A binder for this site on an archaeal SHSP domain-containing protein faces a mixed chemical problem. The surface is largely β-strand, with backbone groups that need hydrogen-bond partners, and its nonpolar side chains lie among polar and charged ones. Covering the former must not leave the latter stripped of water and unpaired. All structures and binding effects described here are inferred by computation, not observed.

Target sequence: MAKTTKSELPEVLPEVCVNHDKEKYHIEIELPGVKKEDIDLEVGEDSLCIRAPREDAVYTACYSLAHSVDTGDVSARFDNGLLTVKAAFKHPIRVGVKIPIE

Starting binder sequence: GEVEIYVIDEDVKIPEEHKEEIERLFEEIKEVARKYGVTSVKVIIKKDKEIGFPFMIIIQRPPKDKEERDKLIKELKKLGEKILSLVQ

Modelled complex:
């Protein structure tokens, strides 16, 4: 891919794995070739948006999330090309109780 | 180019009586995306027996304007919730 300017680099979708437990999302986004300082990560109540340039492409995506997020309880870690985001639910998921039959 | 992709987990079943409505909802998702200049959206619907991720809508090349992005995300979330209410 020929490079012209940063704003004209191809925009590509990163690989993502989304999991969660009762209290938070655990989201892993693969960003090979990206520097930590160049990652633009924004987490809203219903969304996660990422923009992360690399030498010859820009990773871009937004994710509409089923469970609302407490934006005051979000953490992110970037290591070895993997961005890991933990975003707490605004309302923890309640799990039904199995009733033993005697 | 333009790519319109949707994905439904193989454990998710579409009842025959809702198939046409779900197809209309996917078309509506495409129309909403086009309104905001987005040409590629992926819809992932999963069901978990206890704690799962019922749906996620992936927006490729989202609007750069934050207000437009937030509106698009909310409109798509509403449509995803409707689809989820119709699957098994």

The 88-residue minibinder initially lays its third strand along target residues Cys62 and Ser64, with its second helix reaching toward the target's Glu42 and Asp46. Each step swaps binder residues in the parent sequence, the best design up to that point.

## Step 1: Position 69

Arg69→Gln is predicted to diminish binding. In the parent, this second-helix arginine forms a salt bridge with target Glu42 and rests against target Cys62. Glutamine is shorter and neutral, and the variant cannot be placed on the target with confidence, which suggests that the charge pair helps locate the helix.

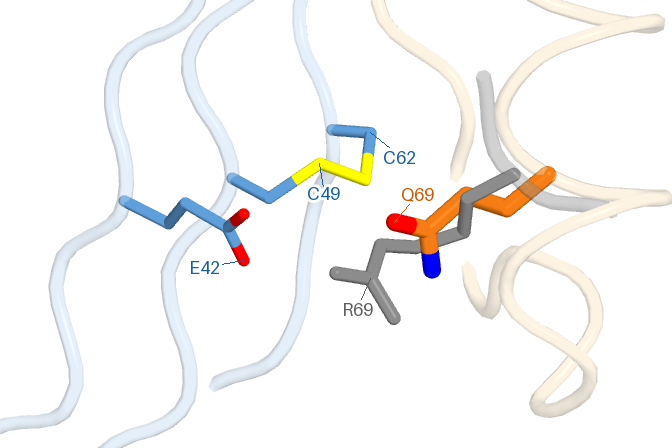
Arg69→Gln near target Glu42 and Cys62, with the old side chain gray, the new one orange and target residues blue. Throughout, dashed lines are the polar contacts of just the one model drawn; the text goes by what most predictions agree on, which may be fewer bonds.

## Step 2: Positions 50 and 56

With Glu50→Lys + Met56→Leu, predicted binding is improved, and both swaps are carried forward. Loop residue 50, previously without a stable contact, now grazes target Ile93. On the third strand, leucine lies against target Val18 and Tyr63, as methionine did. Its less flexible side chain may suit that nonpolar patch, but neither swap can be credited separately.

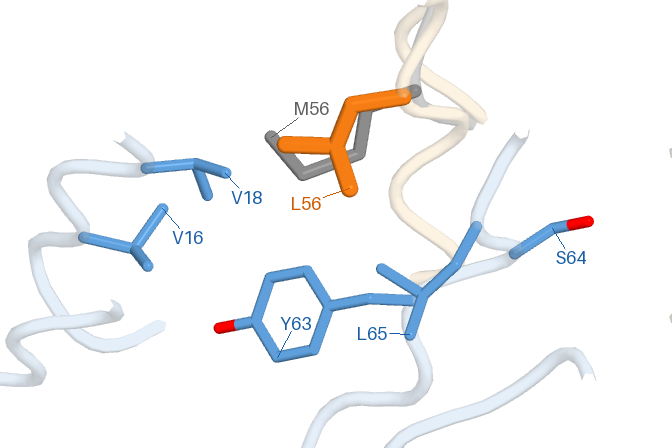
Met56→Leu beside target Val18 and Tyr63.

## Step 3: Positions 69 and 77

Arg69→Tyr + Lys77→Asn is predicted to diminish binding sharply, leaving no reliable model of the complex. The helix gives up the positive charges that pair with target Glu42 and Asp46, respectively, and neither replacement can form a salt bridge. This fits the first step, although the share due to position 77 is unknown.

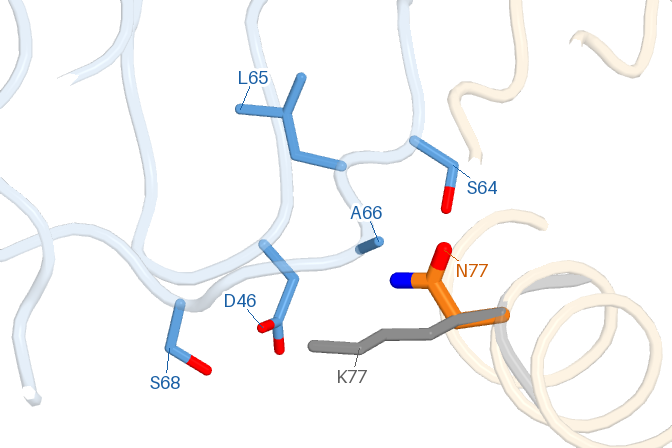
Lys77→Asn near target Asp46 and Ala66, with the variant laid onto the earlier design's pose.

## Step 4: Position 57

After Ile57→Gly, predicted binding is greatly reduced and the binder's placement becomes uncertain. Ile57 pairs its backbone with that of target Ser64. Glycine has the same backbone groups, but it is flexible and a poor strand former, whereas β-branched isoleucine favors the extended shape that pairing requires.

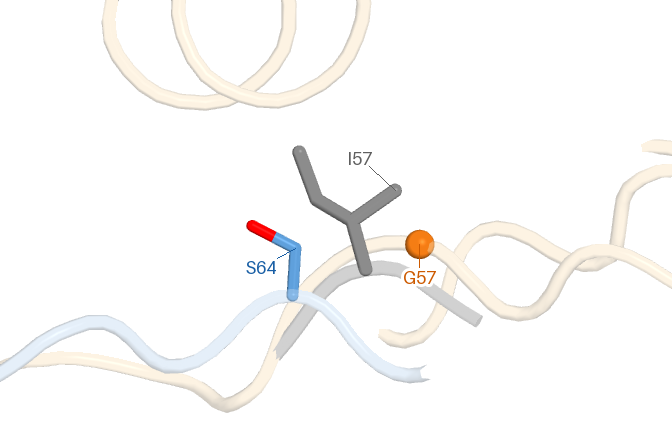
Ile57→Gly beside target Ser64.

## Step 5: Position 46

Lys46→Leu is predicted to diminish binding. Neither residue holds a lasting contact with the target from this position on the second strand, so the contacts do not explain the loss.

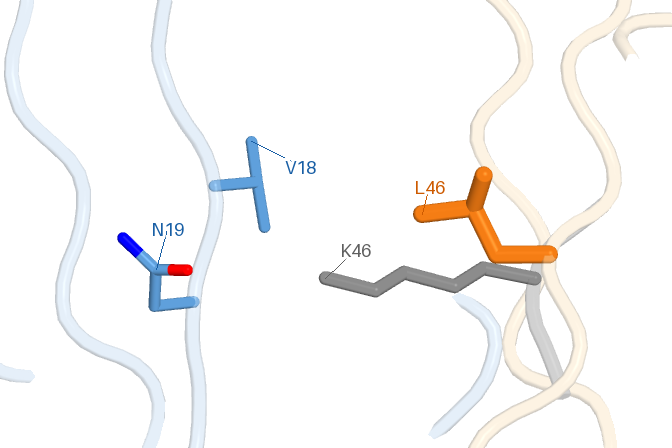
Lys46→Leu near target Val18 and Asn19.

## Step 6: Position 60

Gln60→Asp is predicted to boost binding and joins the parent sequence. Both side chains sit against target Leu13 from the loop following the third strand. Aspartate often stabilizes turns and might steady this loop, but the unchanged contact offers no direct explanation.

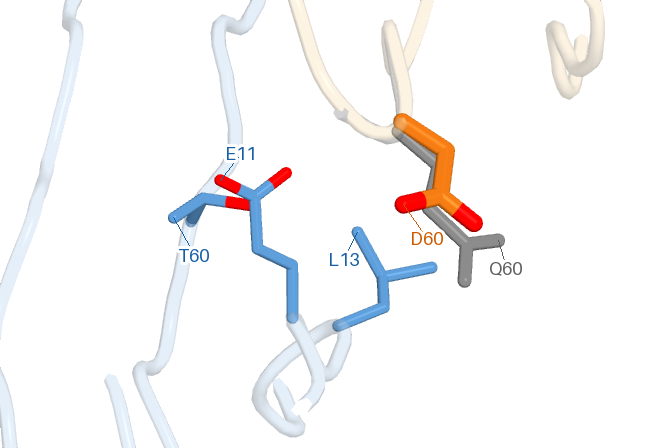
Gln60→Asp near target Glu11, Leu13 and Thr60.

## Step 7: Position 73

Ile73→Ser brings a large reduction in predicted binding, with no dependable arrangement of the two proteins. From the second helix, isoleucine covers target Ser47, Cys62 and Ser64, while its backbone hydrogen-bonds to that Ser64. Small, polar serine probably cannot fill the space between the helix and the target's sheet.

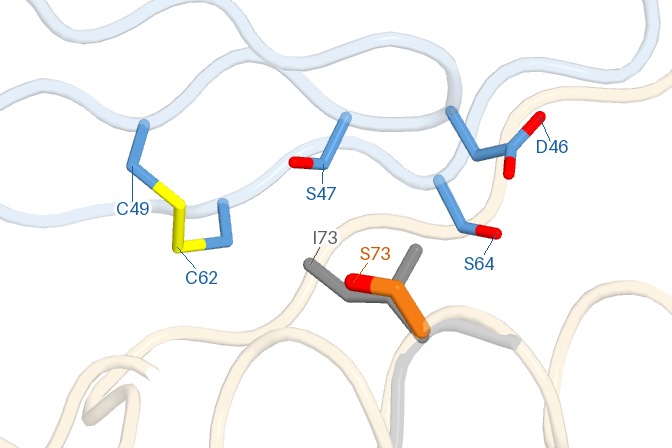
Ile73→Ser facing target Ser47, Cys62 and Ser64.

## Step 8: Positions 53 and 54

For Phe53→Tyr + Pro54→Val, predicted binding is strongly reduced. In the current parent, Phe53 has no persistent target contact and Pro54 only brushes target Ala66 and His67. Tyrosine now skims that His67, and valine leans on target His20. These added contacts on the third strand do not account for the loss, which cannot be assigned to either swap.

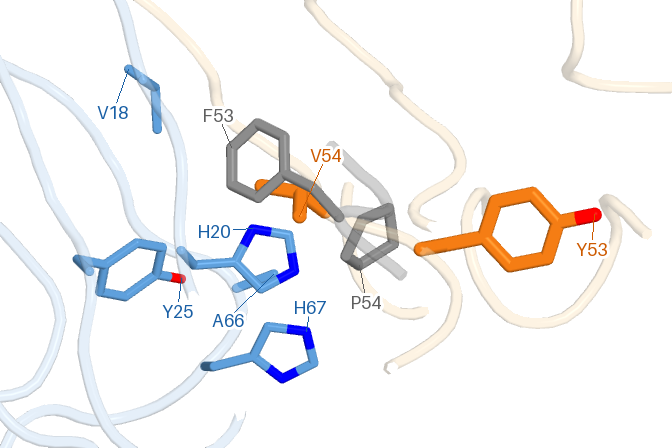
Phe53→Tyr + Pro54→Val near target His20, Ala66 and His67.

## Step 9: Position 54

Pro54→Asp improves predicted binding and is retained. In place of proline's glancing contacts, aspartate makes a hydrogen bond to target His20. A carboxylate is a good acceptor for a histidine ring NH, so the gain plausibly comes from a specific polar pairing that neither proline nor valine can offer through its side chain.

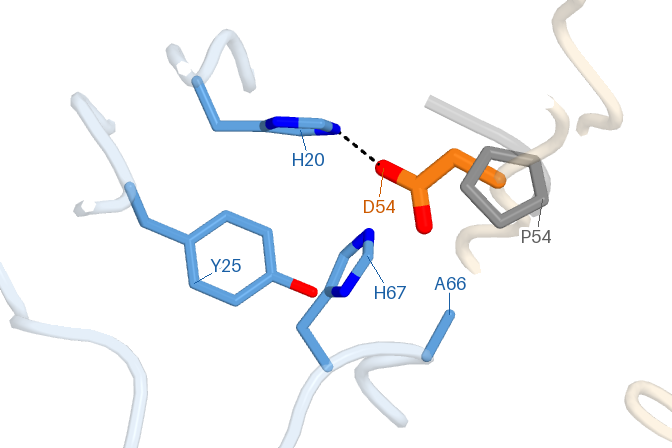
Pro54→Asp near target His20, Ala66 and His67.

## Step 10: Position 55

Predicted binding is reduced by Phe55→Asp. The third-strand phenylalanine lies over target Leu65 and Ala66, whereas aspartate makes only faint contact with target Ser64 and Ala66. New contacts from binder Ile51 and Ile57 do not compensate. Aspartate has a hydrogen-bond partner at position 54, but here it apparently just uncovers nonpolar surface.

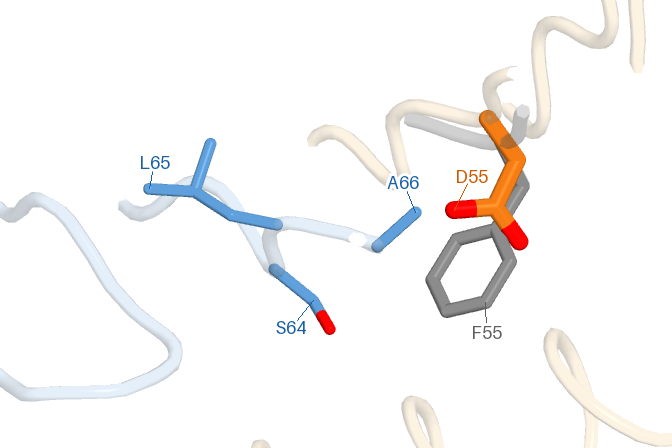
Phe55→Asp beside target Ser64, Leu65 and Ala66.

## Step 11: Position 59

Ile59→Phe is predicted to diminish binding substantially. The residue keeps both its backbone pairing and its side-chain contact with target Cys62, but its surroundings shift. Binder Ile73 loses that cysteine and binder Arg61 no longer rests on target Glu11, while contacts appear with target Val18, His20 and His67. The larger ring may crowd the junction of strand and helix.

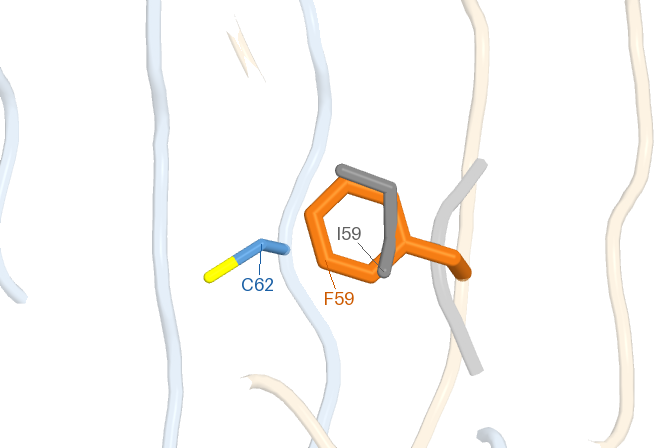
Ile59→Phe beside target Cys62.

## Step 12: Position 56

Leu56→Ala causes a steep fall in predicted binding. Alanine still touches target Val18 but no longer reaches target Tyr63, probably leaving the patch underfilled. Binder Ile44 and Lys46 gain contacts around target Val18, while binder Arg61 and Lys77 lose contacts with target Glu11 and Leu65, respectively.

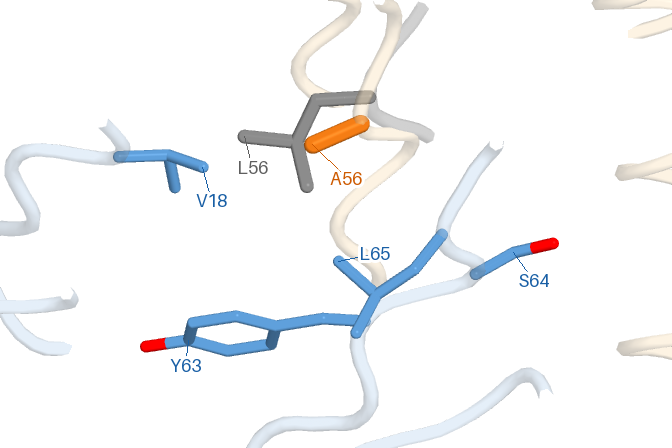
Leu56→Ala beside target Val18 and Tyr63.

## Step 13: Positions 46 and 61

Lys46→Met + Arg61→His leaves predicted binding essentially unchanged, and the parent stands. Lysine now lightly touches target Val18 and Asn19, of which methionine keeps only the valine. Histidine preserves the loop's contact with target Glu11 and adds a hydrogen bond to its backbone, while binder Lys77 loses one to target Leu65. Both swaps may be neutral, or their effects may cancel.

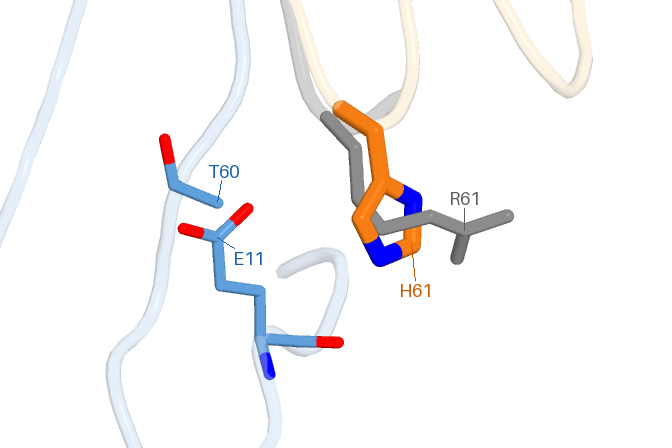
Arg61→His near target Glu11 and Thr60.

## Step 14: Positions 51 and 58

Under Ile51→Lys + Ile58→Leu, predicted binding is much reduced, and the model finds no convincing way to seat the binder. On the parent's third strand, Ile51 contacts target His20, Asp21 and Ile93, and Ile58 contacts target Leu13 and Tyr63. Introducing a charge at the first site or removing β-branching at the second could each be responsible.

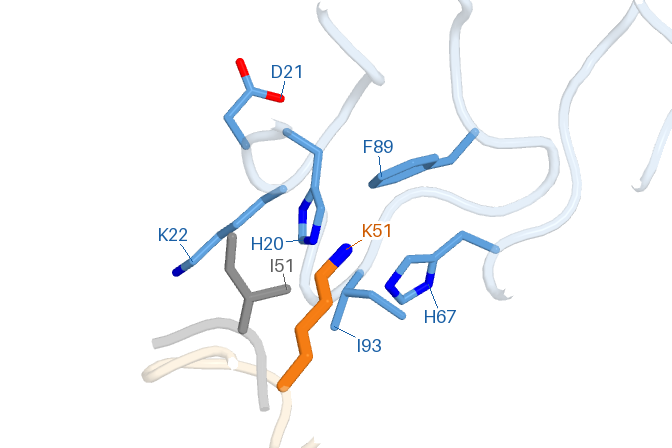
Ile51→Lys near target His20, Asp21, Lys22 and Ile93.

## Step 15: Position 51

Ile51→Tyr is predicted to boost binding and enters the parent sequence. Tyrosine keeps the contacts with target His20, Asp21 and Ile93 and extends to target Lys22, while binder Ile73 regains target Asp46. A broad ring with a polar tip seems well suited to this partly charged, partly nonpolar surface.

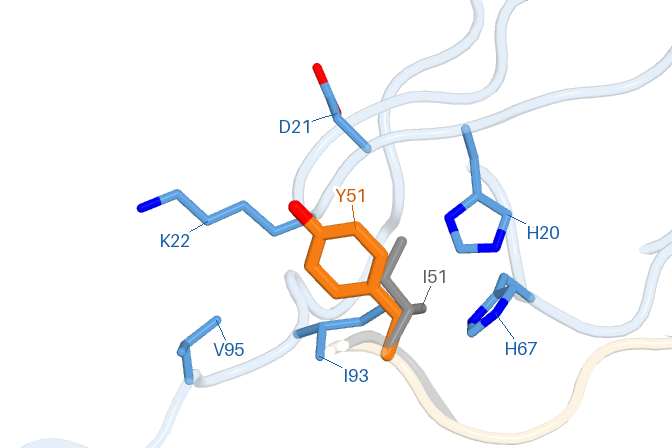
Ile51→Tyr near target His20, Asp21, Lys22 and Ile93.

## Step 16: Position 70

With Asp70→Glu, predicted binding is about the same, so the swap is not kept. The helix aspartate has no regular target partner, and the longer glutamate brings its negative charge close to target Glu42. Binder Tyr51 also picks up target Val95. Any repulsion is apparently mild or offset.

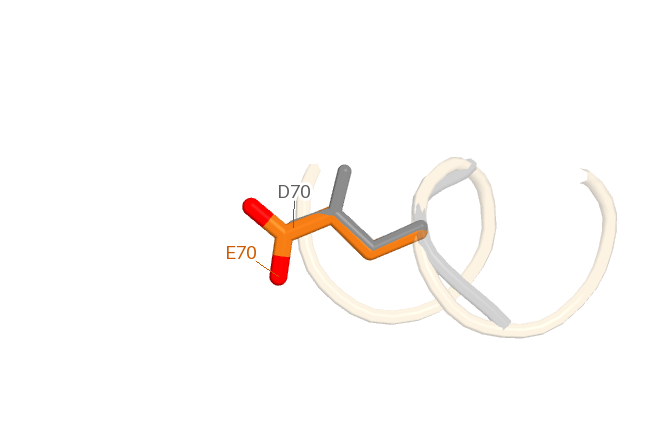
Asp70→Glu, with no target residue close enough to be drawn.

## Step 17: Position 56

Leu56→Phe reduces predicted binding. Like alanine, phenylalanine retains target Val18 but loses target Tyr63, and a new backbone hydrogen bond between binder Phe55 and target Ala66 does not make up for it. Since smaller and larger residues both fall short, the patch seems to select for shape as well as hydrophobicity.

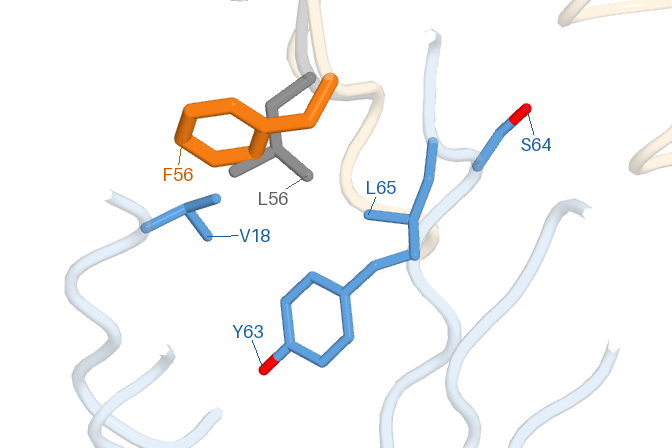
Leu56→Phe beside target Val18 and Tyr63.

## Step 18: Position 13

Lys13→Ile leaves predicted binding virtually unchanged and is not adopted. This binder loop position makes no sustained target contact with either side chain, so added hydrophobicity has nothing on the target to cover.

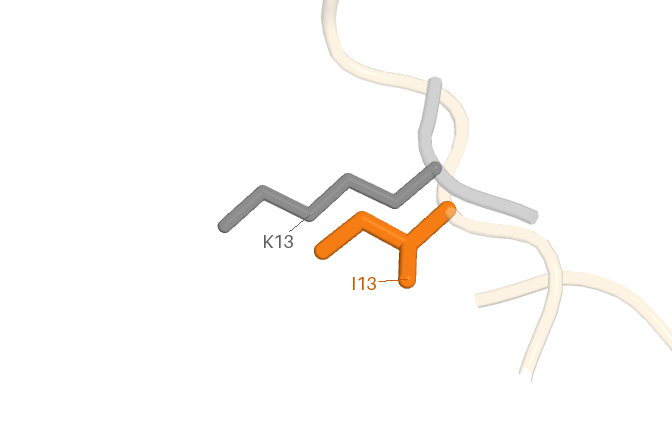
Lys13→Ile, with no target residue near enough to appear.

## Step 19: Position 73

Ile73→Glu is predicted to diminish binding severely. Isoleucine contacts target Asp46, Ser47, Cys62 and Ser64, but glutamate keeps only Ser47, and the hydrogen bond to Ser64 disappears. Binder Ile58 also loses target Leu13, and gains elsewhere, including a salt bridge from binder Arg61 to target Glu11, do not compensate. Together with the serine result, this suggests a need for nonpolar bulk, with charge especially unwelcome near target Asp46.

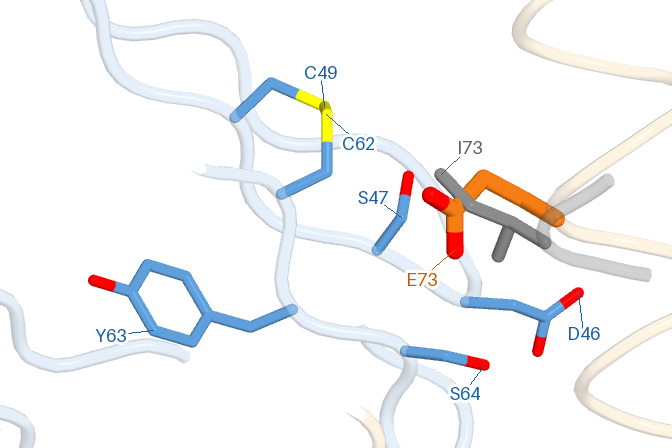
Ile73→Glu facing target Asp46, Ser47, Cys62 and Ser64.

## The resulting design

The best design is the one reached in step 15, carrying Glu50→Lys + Ile51→Tyr + Pro54→Asp + Met56→Leu + Gln60→Asp. Its predicted binding is greatly improved over the start, and its interface is modelled with confidence.

Final binder sequence: GEVEIYVIDEDVKIPEEHKEEIERLFEEIKEVARKYGVTSVKVIIKKDKKYGFDFLIIIDRPPKDKEERDKLIKELKKLGEKILSLVQ

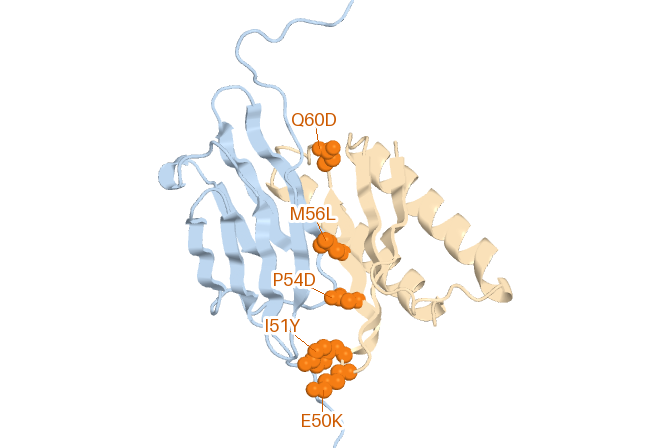
The final complex, with the target pale blue, the binder pale orange and side chains that differ from the start as orange spheres.

The predictions favor a binder strand paired with the backbone of target Cys62 and Ser64, with isoleucine at binder positions 57 and 59. Along that strand, they favor leucine at 56 to span target Val18 and Tyr63, phenylalanine at 55 over target Leu65 and Ala66, aspartate at 54 to hydrogen-bond with target His20, and tyrosine at 51 against target His20, Asp21, Lys22 and Ile93. Binder Ile58 covers target Leu13 and Tyr63, though it is never varied alone, and Asp60 is preferred for reasons the contacts leave open.

On the helix, the predictions favor nonpolar Ile73 over target Ser47, Cys62 and Ser64, flanked by positive charges: Arg69 for target Glu42 and, on less direct evidence, Lys77 for target Asp46. They disfavor neutralizing these charges, making binder position 55 or 73 polar, placing glycine in the paired strand, shrinking position 56, or putting a phenylalanine ring at 56 or 59.